# Side-chain swaps in a minibinder against a Phaeodactylibacter xiamenensis protein

The starting design was a helical minibinder of 87 residues, set against strands and loops of a gliding motility-associated C-terminal domain-containing protein from Phaeodactylibacter xiamenensis, possibly a single domain of it.

Target: AAPAYLPNAFSPNGDGRNDLLTVYAGTGVAEVLLMQAYNRWGGLVYEAQNFAPGSGGWDGTHKGEATPSGVYLCRLRLLLLDGREVEIGGEVLLVR

Starting design: SFFRIKNKFKDALREFARQNPELLKKAVKSGDIDELLDKAWDYLEEQDPSVKDEEDEFRKELIFYPEEFHKEYKKVIKEVLKEIENQ

This is the structural model for those sequences.
Amino acid sequence: AAPAYLPNAFSPNGDGRNDLLTVYAGTGVAEVLLMQAYNRWGGLVYEAQNFAPGSGGWDGTHKGEATPSGVYLCRLRLLLLDGREVEIGGEVLLVR
Amino acid sequence: SFFRIKNKFKDALREFARQNPELLKKAVKSGDIDELLDKAWDYLEEQDPSVKDEEDEFRKELIFYPEEFHKEYKKVIKEVLKEIENQ
């Protein structure tokens, strides 16, 4: 079983529901070392490092501009409480 | 099929970039190549509508190796800019 997961979709439209792409993690995850999102061309549109699971997330913007609806690849590197590092990733649908 | 579409898109990207030097210069200067790539894909679809049938497979392969493909496209457009500037 994965120690964390990403939702398979989010809708950053400001309605207070699913406005951020947030990492959901079990208690065995100490830290998110790296979170990245890539657009459909492989361009990096979001990167965050060294934050607690459940805090923060991607709001669907890049350089202050809304990114298009579509499929993004999100990757995570996690530090577990037992000291292991694991990587997980998945496709995420951004719906506007 | 993936390698055929990849090669066709690279050729279309070069062709489109040569025809649109101001957009090309903007993309290289800013490092934000996505608008140029979007328009180059539209150009490819106009030239060869059959690529629509293969787009999903192309996108799935691209998204598995995002950094490599994005880096490759940046290299292609920089090469075209050098060609244009060298006359």

All structures and outcomes here were computed, so the effects are plausible but unverified predictions.

Binder residues F9, D34, L37, W41, R59, L62 and H70 surrounded a loop tryptophan of the target, also numbered W41. Binder D34 hydrogen-bonded to target N39, while binder D38 paired with target R40 and hydrogen-bonded to target W41. Toward the strands, binder I63 lay against target Y72 and L73, binder P66 against target Y38, G42 and L73, and binder E67 made polar contacts with target Y38 and R75.

Each design was built on, and compared with, the best design so far. Swaps always refer to the binder and were kept only where stated.

## L37M and I63F

Predictions placed L37M with I63F far above the starting design, and both were kept. In helix 3, M37 lay against target W41 as leucine had. In helix 4, F63 retained target Y72 and L73 and also reached N39, R40 and E91. The broader ring plausibly bridged loop and strands, although this design could not separate the two swaps.

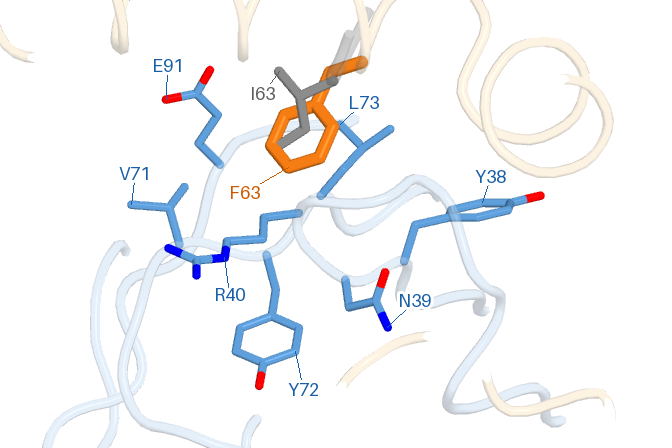
I63F near target N39, R40, Y72, L73 and E91, with the old side chain gray, the new one orange and target residues blue. The close-ups each come from a single predicted structure, whose polar contacts are dashed; some don't hold up in repeat predictions, and the text doesn't count them.

## P66M

Carrying P66M, the modelled complex appeared less stable than the best design so far. In helix 5, methionine kept target Y38 and G42 and added L73, but binder F63 lost target N39 and R40, and binder L62 left target W41. The longer side chain may have unsettled its neighbours.

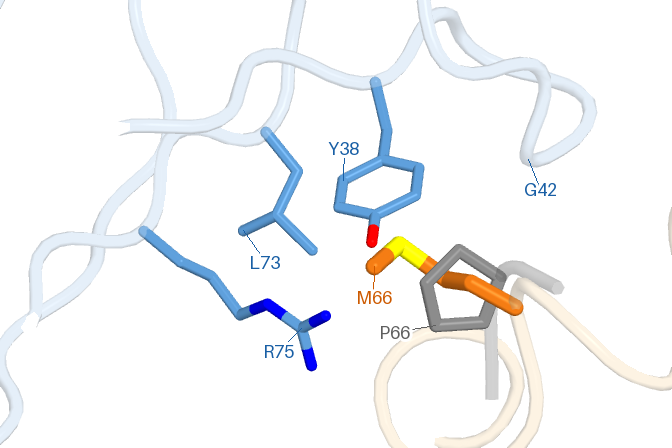
P66M beside target Y38, G42, L73 and R75.

## F63K

Predicted binding with F63K held about steady, and phenylalanine was retained. Lysine gave up the ring's broad packing but lay against target E91 and formed a salt bridge with it. The charge pair apparently made up for the lost surface.

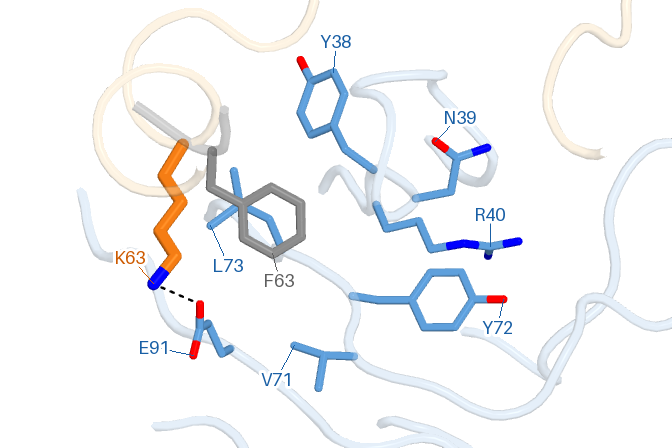
F63K among target N39, R40, Y72, L73 and E91.

## M37L, F63V and H70N

M37L, F63V and H70N together were computed to fall far below the best design so far. No reliable binding arrangement emerged. The original residues had met target W41, the patch around L73, and G42 and G43, respectively, so several parts of the interface changed at once.

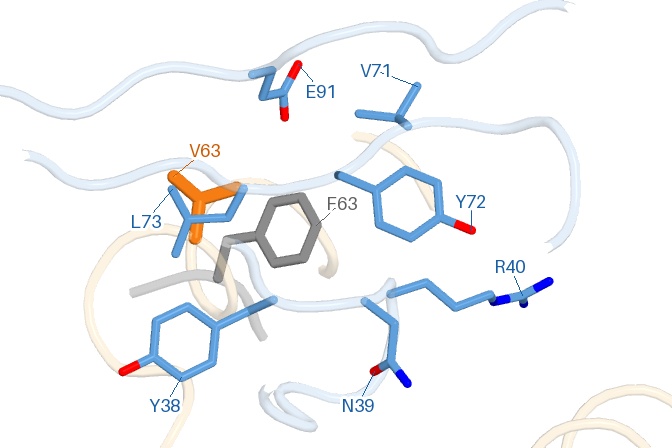
F63V near target N39, R40, Y72, L73 and E91.

## M37L, F63L and P66A

With M37L, F63L and P66A, the predicted complex appeared much less stable. L37 still met target W41, but L63 reached only target L73 and A66 only target Y38. Binder E67 also lost its hydrogen bond to Y38. The smaller side chains probably left this surface poorly covered.

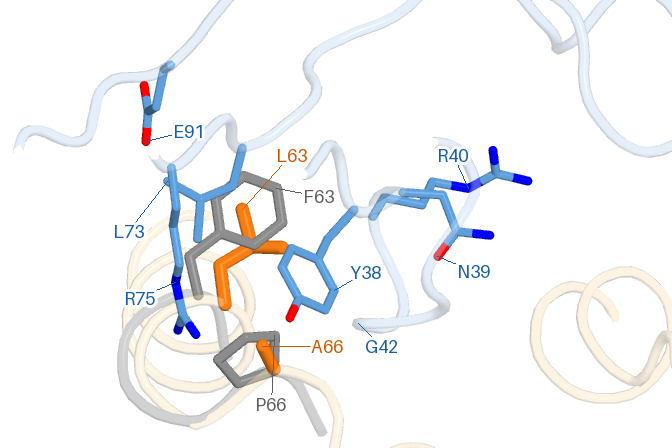
F63L and P66A near target Y38, R40, G42, L73 and E91.

## Y73F

Expected binding improved with Y73F, which joined the best design so far. This helix 5 residue only grazed target W41, with or without its hydroxyl, so the contacts did not explain the gain.

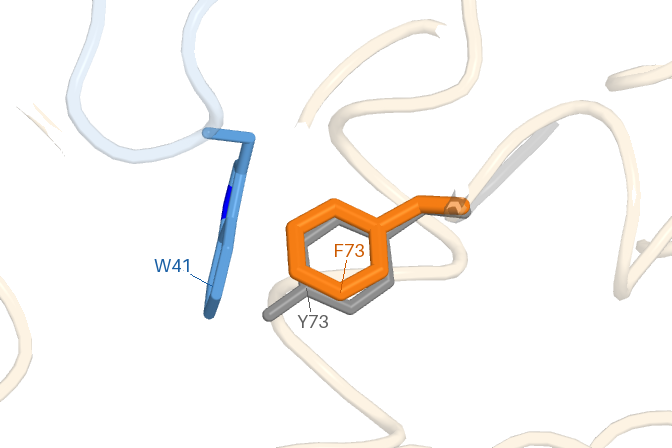
Y73F beside target W41.

## D34E, L62W and P66K

Modelling put D34E, L62W and P66K far below the best design so far. The complex had no dependable pose. The swaps lengthened the hydrogen-bond partner of target N39, added bulk beside target W41 and put a charge by target Y38 and G42; any could have been responsible.

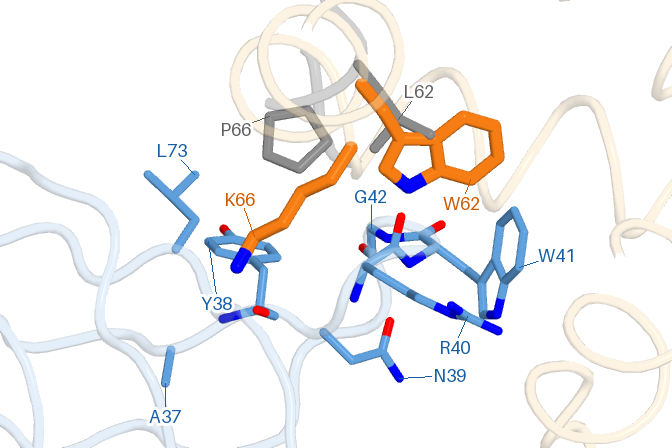
P66K and L62W, laid onto the earlier design's pose, near target Y38, R40, W41 and G42.

## F9H, D38E and E55L

Bearing F9H, D38E and E55L, the computed complex looked far less stable. Its geometry was too uncertain to assign contacts. F9 had rested on target W41, and both acids had formed salt bridges with target R40. A more polar ring, a longer acid or the missing charge could each have disturbed the hold on this loop.

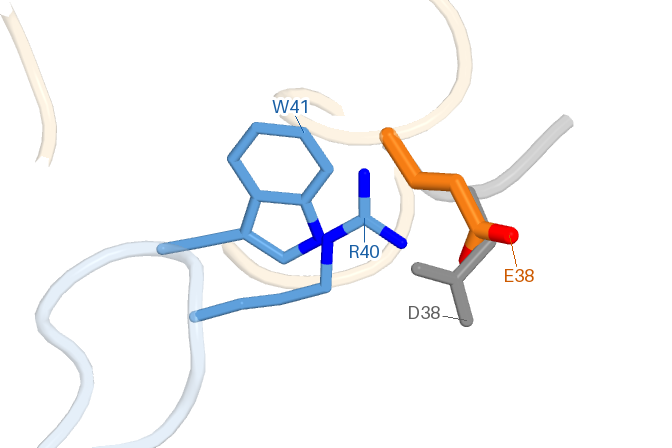
D38E beside target R40 and W41.

## D34R and F73T

Predicted binding worsened greatly with D34R and F73T. The binder found no convincing placement. Arginine reversed the charge of the residue that had hydrogen-bonded to target N39, while threonine removed a ring at the edge of target W41. Their separate effects were unresolved.

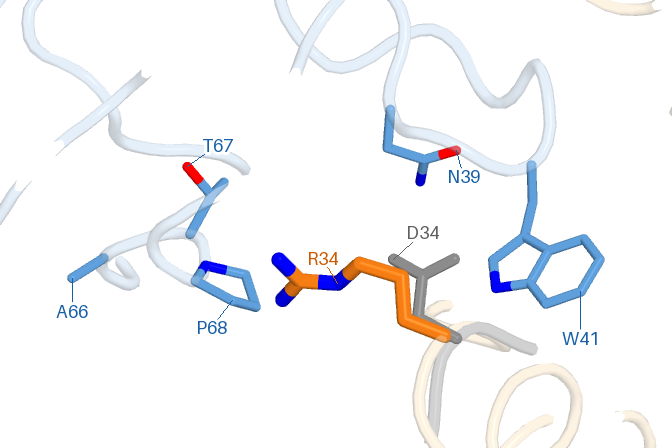
D34R near target N39, W41, A66, T67 and P68.

## K60E and H70N

K60E with H70N was predicted to rank below the best design so far. Position 60 stayed at the fringe of target E91, now with a like charge, and binder R59 lost target V71 and E91. N70 hydrogen-bonded to the backbone of target W41 but packed only against G42, whereas histidine had covered W41 through G43. Reduced coverage or charge repulsion may have outweighed the new bond.

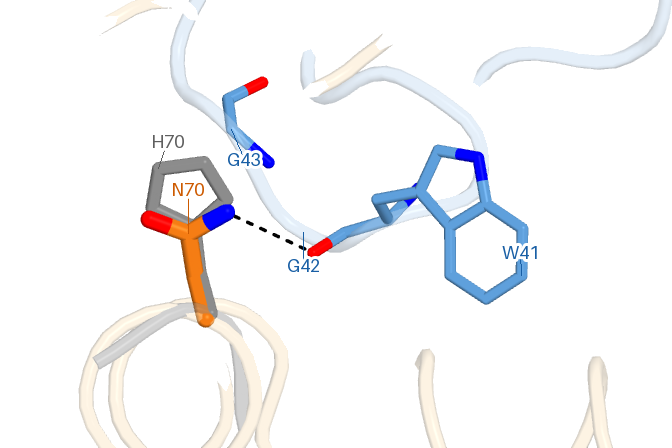
H70N beside target W41, G42 and G43.

## M37L, F63L and F64N

Carrying M37L, F63L and F64N, the modelled complex appeared much less stable. L37 kept target W41, and position 64 had no lasting target contact in either form. L63 again reached only target L73, while binder R59 moved from target V71 and E91 to W41 and the like-charged R40. Lost packing at position 63 was a likely contributor.

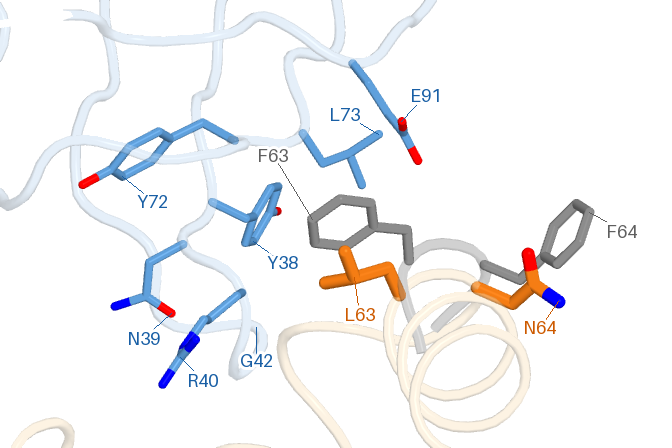
F63L and F64N near target N39, R40, Y72, L73 and E91.

## F58K

Expected binding dropped sharply with F58K. In helix 4, lysine pressed against target W41, which phenylalanine had only brushed, yet binder F63 slipped off target N39, R40 and Y72 toward G89. The ring at position 58 may have helped seat the helix despite making little contact itself.

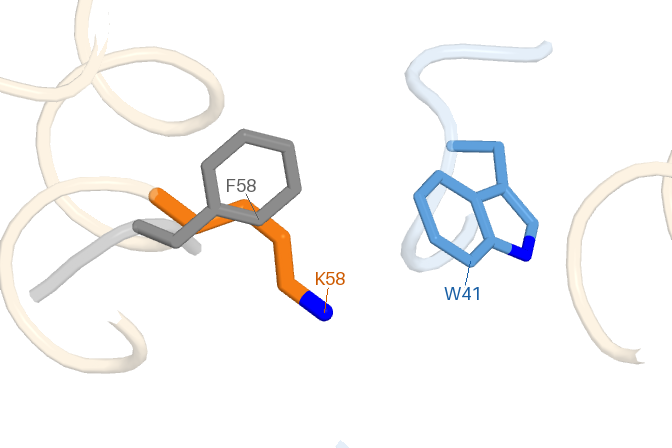
F58K beside target W41.

## F9L, F16Y and D56A

Predictions placed F9L, F16Y and D56A above the best design so far, and all were carried forward. In helix 1, L9 maintained the contact with target W41; positions 16 and 56 had no persistent target partners. Binder R59 left target V71 and E91 to hydrogen-bond with the backbone of R40, and both it and binder F69 settled against target W41. This closer enclosure may explain the gain, which could not be credited to one swap.

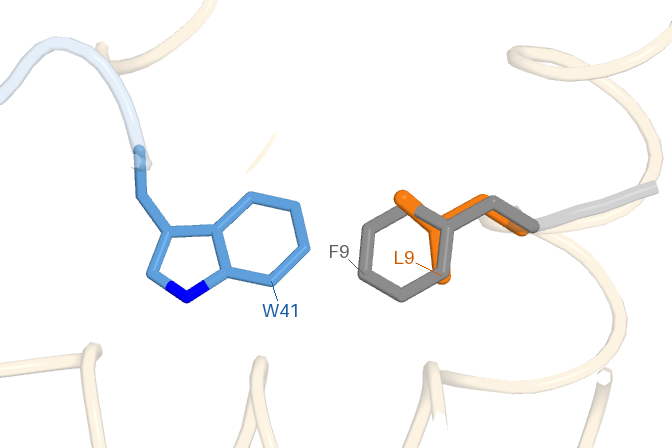
F9L beside target W41.

## F63I

With F63I, the computed complex appeared far less stable than the best design so far. Isoleucine kept target L73 and made a backbone hydrogen bond to R75, but lost N39, R40, Y72 and E91. This single swap suggested that the branched side chain supplied neither phenylalanine's reach nor lysine's compensating charge.

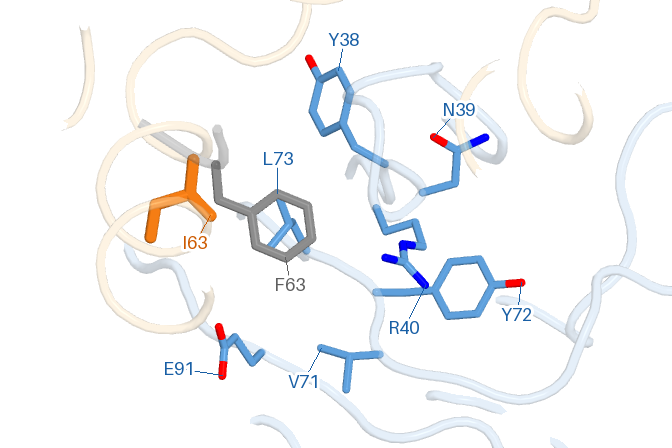
F63I among target N39, R40, Y72, L73 and E91.

## R59E

Predicted binding became much worse with R59E. Glutamate formed a salt bridge with target R40, as did binder E55, but binder D38 lost its own. Arginine's hydrogen bond to the R40 backbone also disappeared, as did the packing of positions 59 and 69 on target W41. The attractive new charge pair seemingly displaced more useful interactions.

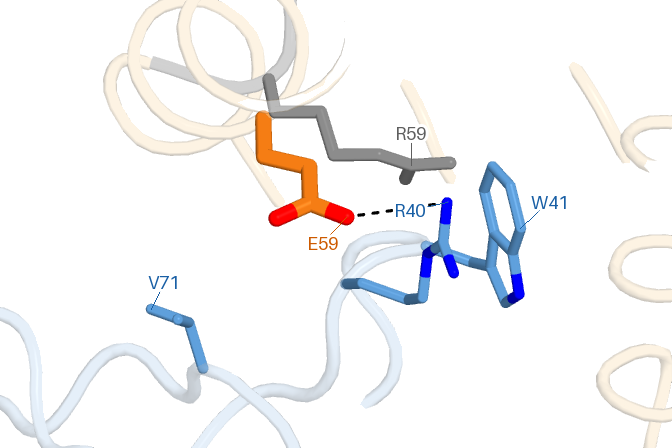
R59E near target R40, W41 and V71.

## L9M, D38K and F63Y

L9M, D38K and F63Y were computed to lie far below the best design so far. M9 and K38 only skimmed target W41, and the aspartate's bonds to target R40 and W41 were gone. Y63 kept just target L73 and E91, while binder R59 and L62 left target W41. The grip on the loop appeared to loosen, with no single swap isolated.

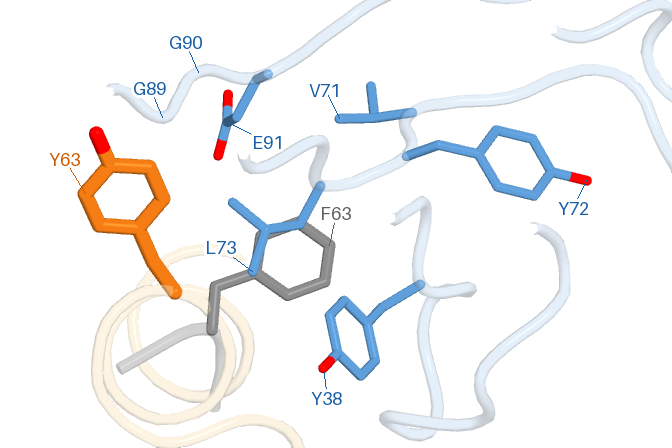
F63Y near target V71, Y72, L73 and E91.

## D34Y, P66F and F69S

Bearing D34Y, P66F and F69S, the predicted complex looked much less stable. No trustworthy pose was obtained. Large rings replaced the aspartate at target N39 and the proline at target Y38, G42 and R75, while serine removed a ring from target W41. Both crowding and lost packing were possible causes.

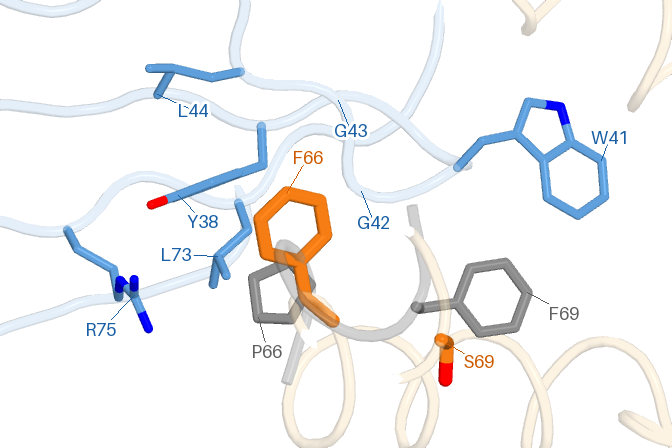
P66F and F69S, laid onto the earlier design's pose, near target Y38, W41, G42 and R75.

## H70V

Expected binding worsened with H70V. Valine touched target G42 but lost W41 and G43. As with asparagine, a smaller side chain covered less of the turn, suggesting that histidine's flat ring suited the exposed glycine backbone.

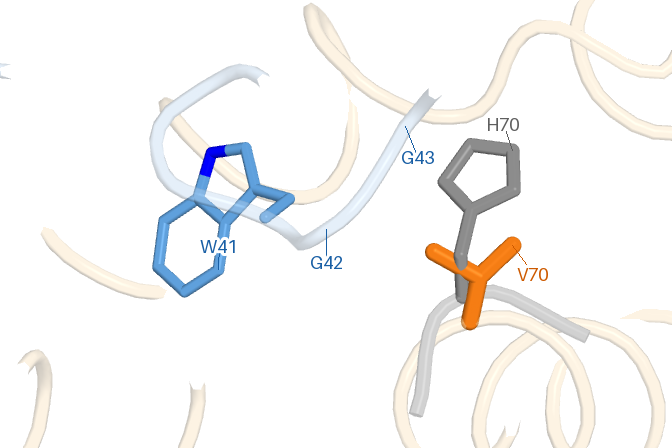
H70V beside target W41, G42 and G43.

## F58Y, L62F and E67L

Modelling placed F58Y, L62F and E67L far below the best design so far. Y58 made no sustained target contact, and L67 lost glutamate's hydrogen bond to target Y38. F62 spread across target R40, W41 and G42, but binder R59 and F63 lost their hold on R40. The added bulk may have displaced these neighbours, although the missing hydrogen bond could also have mattered.

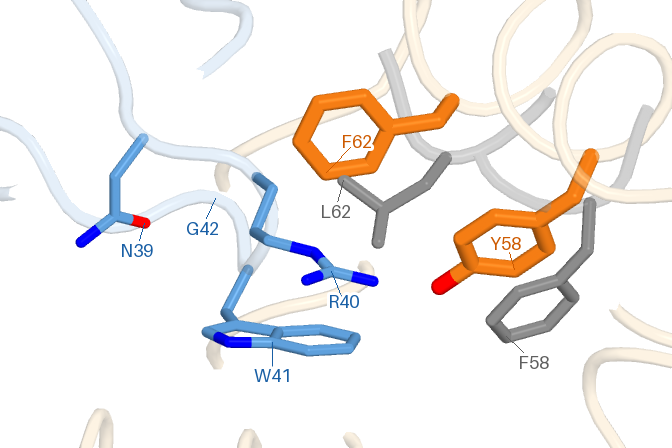
L62F and F58Y near target N39, R40, W41 and G42.

## The final design and the target's preferences

The best design overall carried F9L, F16Y, L37M, D56A, I63F and Y73F. It was predicted to bind far better than the start, with a confidently modelled interface.

Final design: SFFRIKNKLKDALREYARQNPELLKKAVKSGDIDELMDKAWDYLEEQDPSVKDEEAEFRKELFFYPEEFHKEFKKVIKEVLKEIENQ

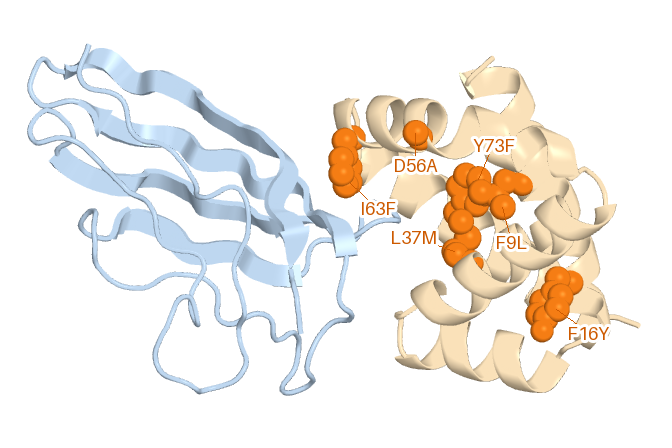
The final complex, with the target pale blue, the binder pale orange and side chains differing from the start as orange spheres.

The predictions favored enclosing target W41 with the largely nonpolar binder residues L9, M37, W41, L62 and F69. Polar contacts framed this pocket: binder D34 with target N39, binder D38 with target R40 and W41, binder R59 with the R40 backbone, and binder E67 with target Y38. Of these, only R59 was tested alone.

At binder position 63, the predictions favored phenylalanine spanning loop and strands, although lysine paired with target E91 did about as well in an earlier design. They also favored compact proline at 66, against target Y38 and G42, histidine at 70, over the glycine turn, and phenylalanine at 58 and 73, on the periphery.

Single swaps argued against isoleucine at 63, glutamate at 59, lysine at 58, methionine at 66 and valine at 70. Changes at 34, 38, 62 and 67 fared poorly only as parts of combinations, so they warrant caution. Throughout, the predictions tended to favor preserving the fit around the target's N39 to G43 loop over gaining a contact at its expense.